# A Nanobody on a Phage GroES: Anatomy of a Binding Surface

## The covered surface

The surface covered by this binder is a patch of strands and loops on a GroES co-chaperonin (HSP10) from an uncultured Caudovirales phage. It mixes small hydrophobic side chains, exposed backbone and a few charged groups. The binder is a nanobody, which meets it with three loops, CDR1, CDR2 and CDR3. Every structure and every effect below is computed, by comparing modelled interfaces, and none is measured, so whether any of these designs really binds is unknown.

Target sequence: MSEVTPIRKQILVAQIARQTVSSGGIIIEGARSVANNETARVLAIGSEVTDVQVGDEVLLDWAKGSPVTIDGQQRIIIKEEFIIAVIDRD

Starting nanobody: EVQLVESGGGLVQPGGSLRLSCTASGMTSGIKLMGWYRQAPGNQRELAATIDDRGNTKYADSVKGRFTISRDKNTVYLQMNSLKPEDTAVYYCHLAKLVSPDDLADYWGQGTQVTVSS

Folding the sequences together gives this model.
């Protein structure tokens, strides 16, 4: 079993894909008006990371992430500065 | 299955200290985070302190400098110094562990009451 430990301000995440259907529930085809609700789960943080912790669900700038495959599982490594928000789901 | 056993709560005067402990037992492989959350009556549960499996810590601003979290294997400790009435709450032990390569599950203790009152 391989482990990746991010260093400095790097963060290891796994993508969470969610269906974008709201309650009452219309997906608006073809336009960016169907929100891409893809978020990520923080799996590990570097020692200099201060604004997120393991287990947080986050929005991030996917263009800034570096994809890696670890034991057949796709992960993203991204700097803390490209995390946009922590999602607090009730 | 993971079981969390908390201890160390109680009644203390303002300015006093308490040390909470929580031991995880059962299927404890894959622990990524342990910590303490607290809930005062009428409030939402909020983070007090956490420590991940690499030693990174996080504290609520309201407790920084007064609370210290530490971990020894499957036991997490919260040293609470200079306690204030505002720290009165039920304190819940929290654990997050991998249940699959992509999935973290959360486990919670039953809570221990901390009351800071003269």
């Amino acid at each position: 079993m391989s482990e990746v430990t991010p260093i400095r301000k790097q963060i290891l995440v796994a993508q969470i894909a969610r269906q974008t259907v709201s309650s009452g529930g219309i997906i608006i085809e073809g336009a960016r008006s169907v929100a891409n609700n893809e978020t990520a789960r923080v799996l590990a943080i570097g020692s200099e990371v201060t604004d997120v912790q393991v287990g947080d669900e986050v929005l991030l700038d996917w263009a800034k992430g570096s994809p890696v495959t670890i034991d057949g599982q796709q992960r993203i490594i991204i700097k803390e500065e490209f995390i946009i928000a922590v999602i607090d789901r009730d | 299955e993971v079981q969390l056993v908390e201890s160390g709560g109680g009644l203390v005067q303002p300015g006093g200290s308490l040390r909470l402990s929580c031991t995880a037992s059962g299927m404890t492989s894959g622990i990524k985070l342990m910590g303490w959350y607290r809930q005062a009556p009428g409030n939402q549960r909020e983070l007090a302190a956490t420590i991940d499996d690499r030693g990174n810590t996080k504290y609520a601003d309201s407790v920084k400098g007064r609370f210290t979290i530490s971990r020894d294997k499957n036991t997490v400790y919260l040293q609470m110094n200079s306690l204030k009435p505002e720290d009165t709450a039920v304190y819940y032990c929290h654990l997050a562990k991998l249940v699959s390569p992509d999935d973290l599950a959360d486990y919670w203790g039953q809570g221990t009451q901390v009351t800071v009152s003269s």

Residues are numbered sequentially along each chain. In the starting model, the binder's Leu33, Tyr37, Thr50 and Lys58 gather around the target's Gln53. Its Arg54 and Asn56 reach the target's Val4, Thr5 and Ile45, while Pro101, Asp102 and Leu104 in CDR3 meet the target's Gln73, Arg75 and Arg41. This design is the first parent.

## Around Gln53 and Arg75

Step 1 makes two mutations, L33A in CDR1 and K58N in CDR2. The binder with both is predicted to be a weaker hit than the parent, which stays in place. In the parent, Leu33 and Lys58 both pack on the target's Gln53; the model cannot place either replacement with confidence. Both new side chains are shorter, which probably costs contact with Gln53, though the two effects cannot be separated.

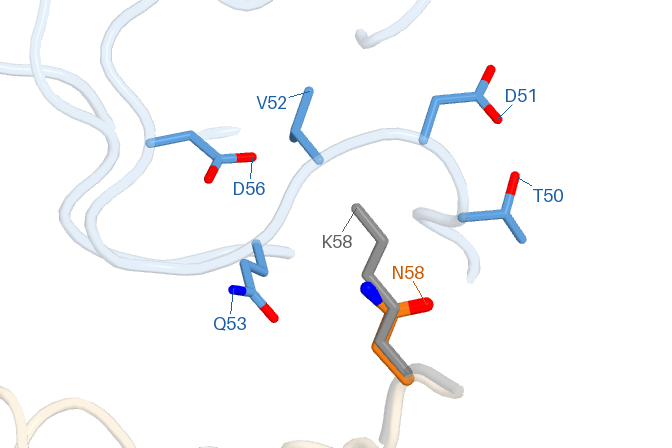
Close-up of K58N laid onto the parent's pose, with the old side chain in gray, the new one in orange and target residues, including Thr50, Val52 and Gln53, in blue. Only one of the repeated predictions is pictured each time, with dashes for its possible hydrogen bonds; the text follows the consensus of the predictions, so the two can differ.

Step 2 makes one mutation, P101V in CDR3. Its predicted effect is unfavorable for binding, and the parent is kept. Pro101 packs on the target's Gln73, and its backbone hydrogen-bonds to Arg75. The pose of Val101 is uncertain. Both side chains are nonpolar, so the contacts alone do not explain the loss.

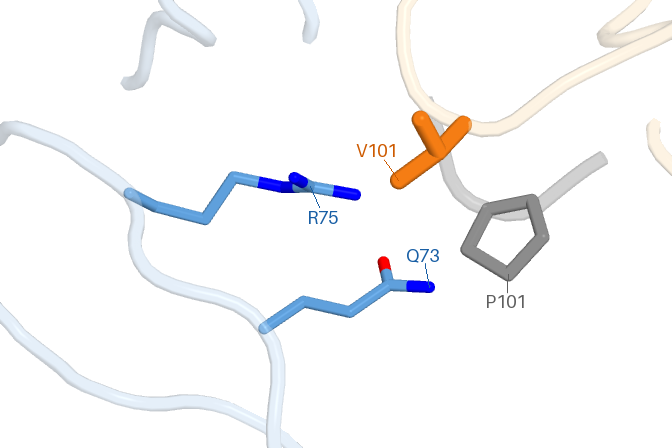
Close-up of P101V beside the target's Gln73 and Arg75.

## The Leu43 and Val54 face

Step 3 pairs K32L in CDR1 with A96K in CDR3. Under these mutations, predicted affinity for the target goes up by a large margin, and the double mutant becomes the parent. Lys32 only grazed the target's Leu43 and Val54, whereas Leu32 packs against both. Lys96 now rests on Gly55, where Ala96 had no steady contact. Elsewhere, the binder's Asp102 gains packing on Ile16 and a side-chain hydrogen bond to the backbone of Ala17, while Asp52, Arg54 and Asn56 each give up a contact. A hydrophobic side chain plausibly suits Leu43 and Val54 better than a charged one, but the pair was tested only together.

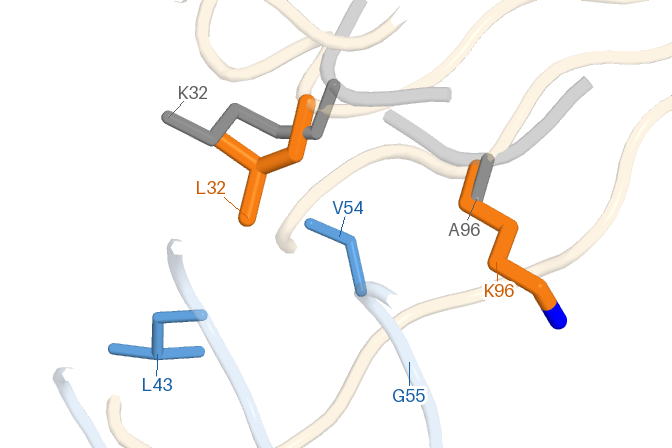
Close-up of K32L and A96K with the target's Leu43, Val54 and Gly55.

Step 4 combines L33S in CDR1 with D102I in CDR3. The mutations are modelled as making the binder far less sticky toward the target, so they are dropped. In the parent, Leu33 packs on Gln53 and Val54, and Asp102 holds its contacts with Ile16 and the Ala17 backbone. Neither new residue settles into a reliable position. Serine is smaller and more polar than leucine, and isoleucine cannot replace aspartate's hydrogen bond; either change, or both, may be responsible.

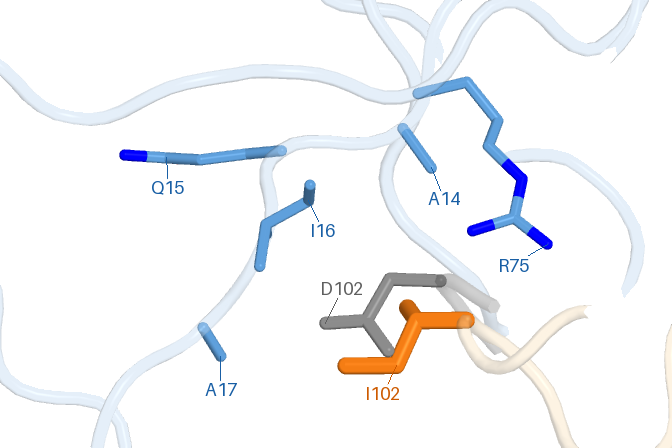
Close-up of D102I laid onto the parent's pose, near the target's Gln15, Ile16 and Ala17.

## The Ile45 backbone and Arg41

Step 5 makes two CDR2 mutations, N56V and K58R. The binder carrying them is predicted to be a much weaker hit than the parent, which remains. The side chain of Asn56 hydrogen-bonds to the backbone of the target's Ile45, and Lys58 packs on Gln53. The variant's contacts cannot be read with confidence. Valine's side chain cannot form a hydrogen bond, a likely part of the problem, but this step does not show what K58R contributes.

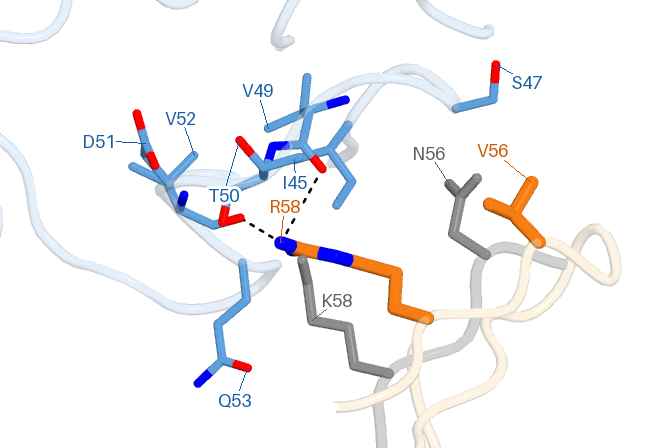
Close-up of K58R and N56V, with target residues including Ile45, Val49, Val52 and Gln53.

Step 6 makes two CDR3 mutations, P101V and D103G. Their predicted effect is strongly unfavorable for binding, and the parent is unchanged. Asp103 forms a salt bridge with the target's Arg41, and Pro101 keeps its contacts with Gln73 and Arg75. Neither replacement is placed convincingly. Glycine has no side chain with which to answer Arg41's charge, a probable cost, although P101V also did worse alone against the earlier parent.

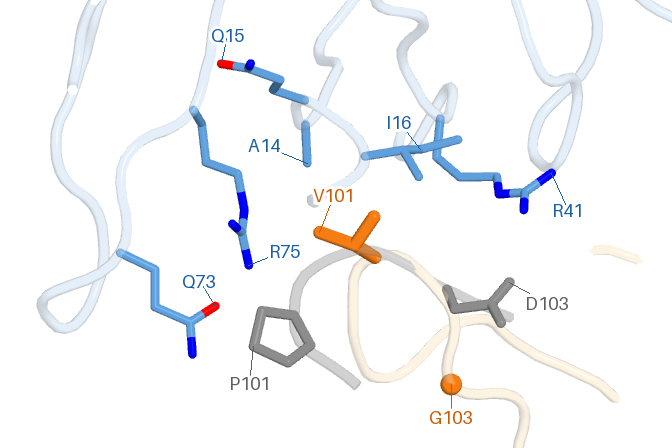
Close-up of P101V and D103G near the target's Arg41, Gln73 and Arg75.

## Glu3, Val4 and Thr5

Step 7 joins L33Y in CDR1 to R54F in CDR2. Under this pair, predicted affinity for the target goes down sharply, and the parent is retained. Arg54 makes a salt bridge with the target's Glu3, hydrogen-bonds through its side chain to the backbone of Val4, and packs on Thr5 and Ala44. Leu33 still covers Gln53 and Val54. The model offers no dependable contacts for Tyr33 or Phe54. Phenylalanine lacks the charge to pair with Glu3, which may weigh heavily, but L33Y could also contribute.

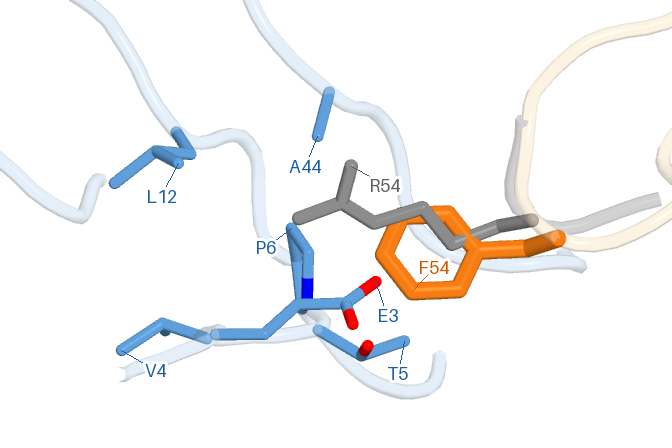
Close-up of R54F laid onto the parent's pose, around the target's Glu3, Val4, Thr5 and Ala44.

Step 8 pairs R54K in CDR2 with P101R in CDR3. Together they are modelled as making the binder stickier toward the target, and this version becomes the parent. Lys54 keeps the bond to the Val4 backbone and the packing on Thr5, adds a hydrogen bond to Thr5, and gives up the Glu3 salt bridge and the Ala44 packing. Arg101 preserves both proline contacts, with Gln73 and Arg75, and its side chain adds a hydrogen bond to the backbone of Gln15. That added polar contact may account for the gain, but the mutations are not separated.

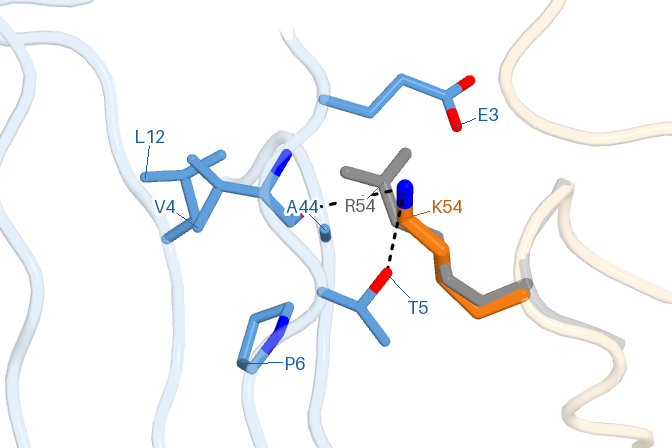
Close-up of R54K with the target's Glu3, Val4, Thr5 and Ala44.

Step 9 makes D53S in CDR2 and K96A in CDR3. The double mutant is predicted to be a far weaker hit than the parent, which carries on. The binder's Asp53 sits near the target's Glu3, a like charge, and Lys96 has only light contact with Val54 and Gly55. The variant's own pose is unclear. Removing a like charge might be expected to help, so these contacts do not explain so large a loss.

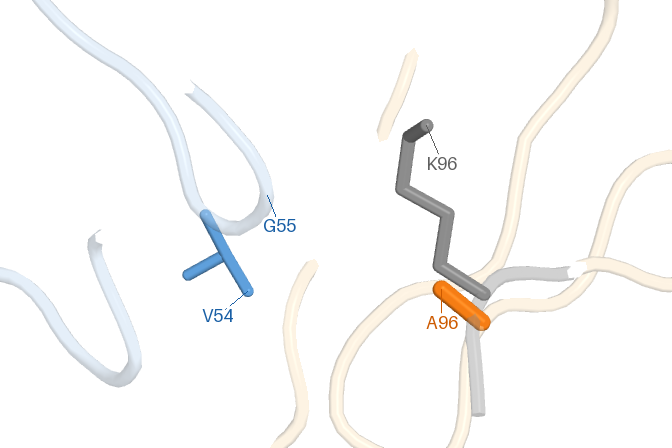
Close-up of K96A beside the target's Val54 and Gly55.

## Leu43, Val54 and the Ile45 backbone

Step 10 combines L32F in CDR1 with D52N in CDR2. The predicted effect is strongly unfavorable for binding, and the parent holds. Phe32 merely brushes Val54, where Leu32 packed on both Leu43 and Val54. Asn52 does gain a hydrogen bond to Gln53 and packing on Val54, and there are small gains nearby. Against these, Asn56 loses its bond to the Ile45 backbone and Asp103 its salt bridge with Arg41. Phenylalanine's bulk may fit poorly here, though D52N shares the result.

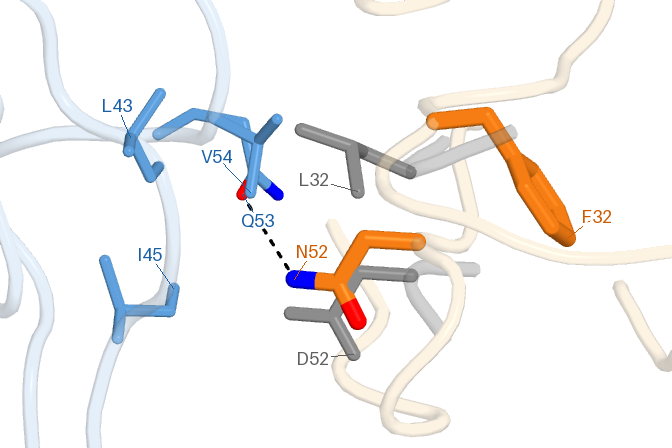
Close-up of D52N and L32F with the target's Leu43, Ile45, Gln53 and Val54.

Step 11 makes one mutation, N56V in CDR2. Predicted affinity for the target goes down by a large margin, and the parent stands. Asn56's side chain hydrogen-bonds to the Ile45 backbone; Val56 has no trustworthy placement. With nothing else changed, the loss belongs to this position, and valine's inability to form that bond is the likely reason.

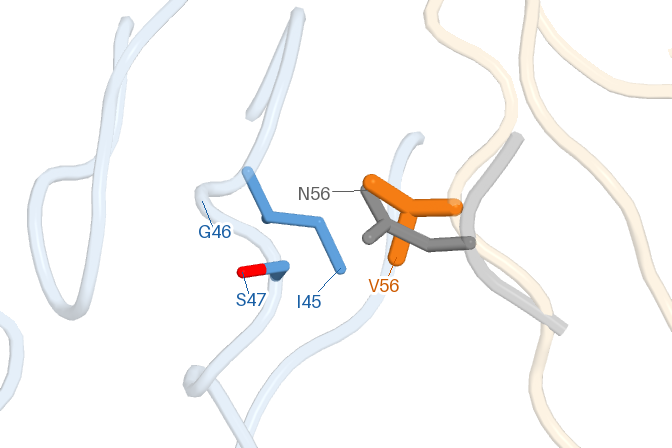
Close-up of N56V near the target's Ile45, Gly46 and Ser47.

Step 12 pairs N56D in CDR2 with R101P in CDR3. The result is modelled as far less sticky toward the target, and the mutations are not kept. The parent's Asn56 contact with Ile45 is at stake again, as is Arg101's bond to the Gln15 backbone. The replacements' contacts are not resolved. Proline cannot supply arginine's side-chain hydrogen bond, and aspartate puts a negative charge where a neutral amide sat; either may matter.

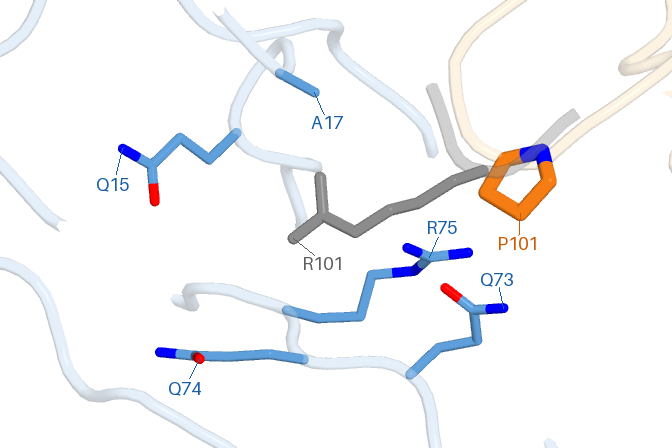
Close-up of R101P laid onto the parent's pose, near the target's Gln15, Gln73 and Arg75.

Step 13 sets N56D in CDR2 beside L104F in CDR3. This binder is predicted to be a much weaker hit than the parent, which is left as it was. Leu104 packs on the target's Arg41, and Asn56 bonds to the Ile45 backbone. Neither new side chain has a secure pose. The added charge at position 56 is again a possible cause, while the larger ring at 104 cannot be judged separately.

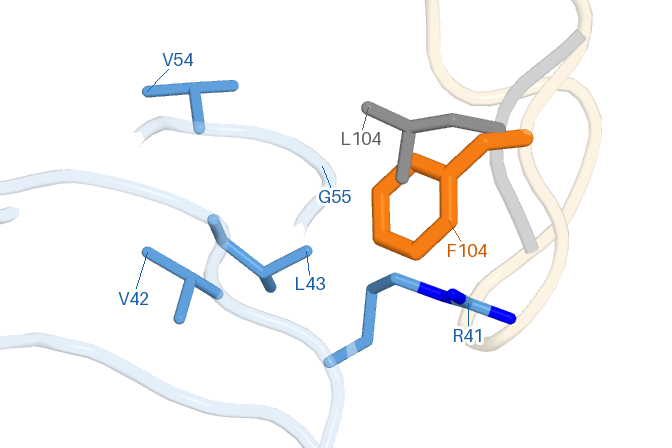
Close-up of L104F laid onto the parent's pose, with target residues including Arg41, Leu43 and Val54.

## The Val49 to Gln53 loop

Step 14 makes one mutation, K58R in CDR2. Its predicted effect is favorable for binding, and it is carried forward in a new parent. Lys58 had only slight contact with Gln53. Arg58's side chain hydrogen-bonds to the backbone of the target's Val49 and Val52 and packs on Thr50 and Gln53. The gain is this mutation's alone, and probably reflects arginine's greater capacity for hydrogen bonding.

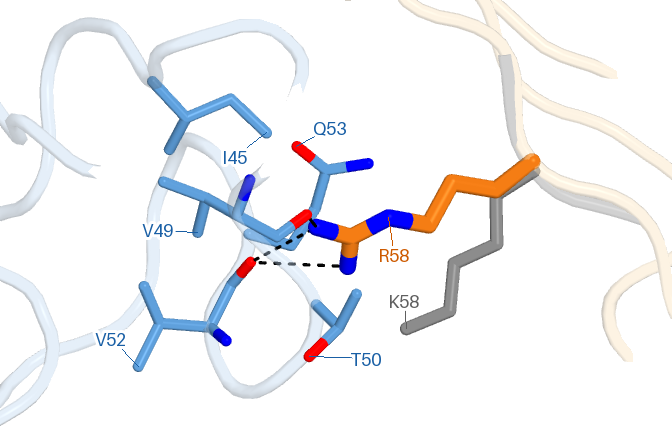
Close-up of K58R with the target's Val49, Thr50, Val52 and Gln53.

Step 15 makes two CDR2 mutations, T50Q and R58Y. Under them, predicted affinity for the target goes down steeply, and the parent is kept. The binder's Thr50 hydrogen-bonds to the target's Gln53, next to Arg58's contacts with the loop. The model gives no firm position for either new residue. Tyrosine lacks arginine's charge and has fewer hydrogen-bonding groups, a likely cost, but T50Q may add to it.

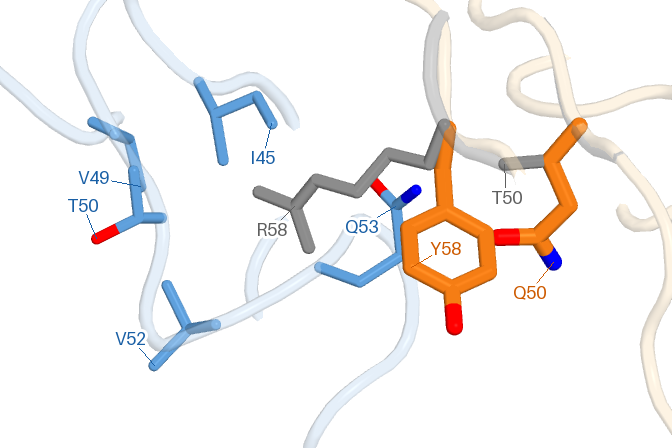
Close-up of R58Y and T50Q laid onto the parent's pose, with the target's Val49, Thr50, Val52 and Gln53.

Step 16 combines L32R in CDR1 with R101M in CDR3. The pair is modelled as leaving the binder far less sticky toward the target, and the parent stays. Arg32 only skims Leu43 and Val54. Met101 keeps the contacts with Gln73 and Arg75 but loses the bond to the Gln15 backbone. Lys54 also trades its salt bridge with Glu3 for a hydrogen bond to Thr5. A charged group facing hydrophobic side chains, and methionine's lack of a hydrogen bond, are both plausible reasons.

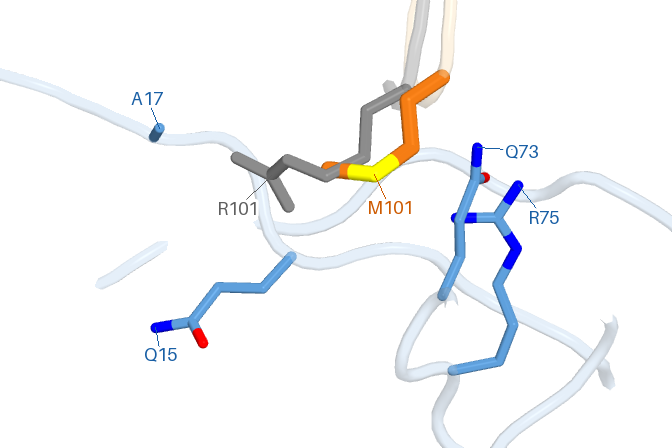
Close-up of R101M near the target's Gln15, Ala17, Gln73 and Arg75.

## The finished interface

The best design is the parent from step 14, predicted to be far better than the start. It carries K32L, R54K, K58R, A96K and P101R.

Final nanobody: EVQLVESGGGLVQPGGSLRLSCTASGMTSGILLMGWYRQAPGNQRELAATIDDKGNTRYADSVKGRFTISRDKNTVYLQMNSLKPEDTAVYYCHLKKLVSRDDLADYWGQGTQVTVSS

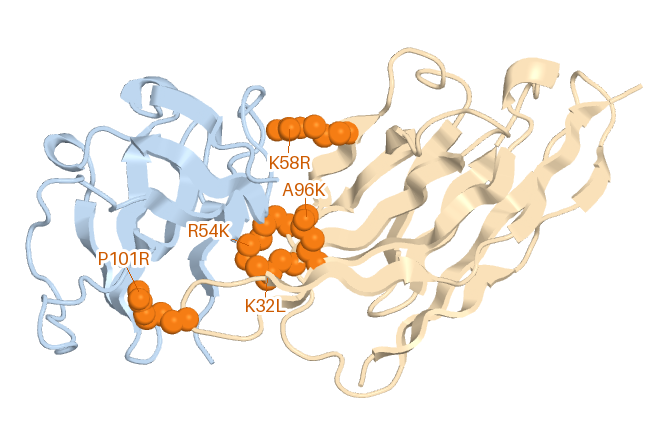
The whole complex, with the target in pale blue, the binder in pale orange and the side chains that differ from the start as orange spheres.

## What this surface wants from a binder

The predictions favor leucine at binder positions 32 and 33, against the target's Leu43, Gln53 and Val54. Phenylalanine and arginine at 32, and alanine, serine and tyrosine at 33, all appeared in losing pairs, so the blame is shared.

Position 56 favors asparagine, which bonds to the Ile45 backbone. Valine fails there on its own, and aspartate fails in two pairs. Position 58 favors arginine, the clearest single gain, for its reach to the Val49 and Val52 backbone.

At 54, a positive charge suits the ground near Glu3: lysine came in with a winning pair, phenylalanine with a losing one. At 101, arginine adds a bond to the Gln15 backbone. Valine there loses even alone, while proline and methionine fall behind arginine only in company.

It also seems wise to keep Thr50, Asp102, Asp103 and Leu104, whose replacements came only in losing pairs. Above all, the predictions advise against giving up side-chain hydrogen bonds to the target's exposed backbone, or turning a charge toward Leu43 and Val54.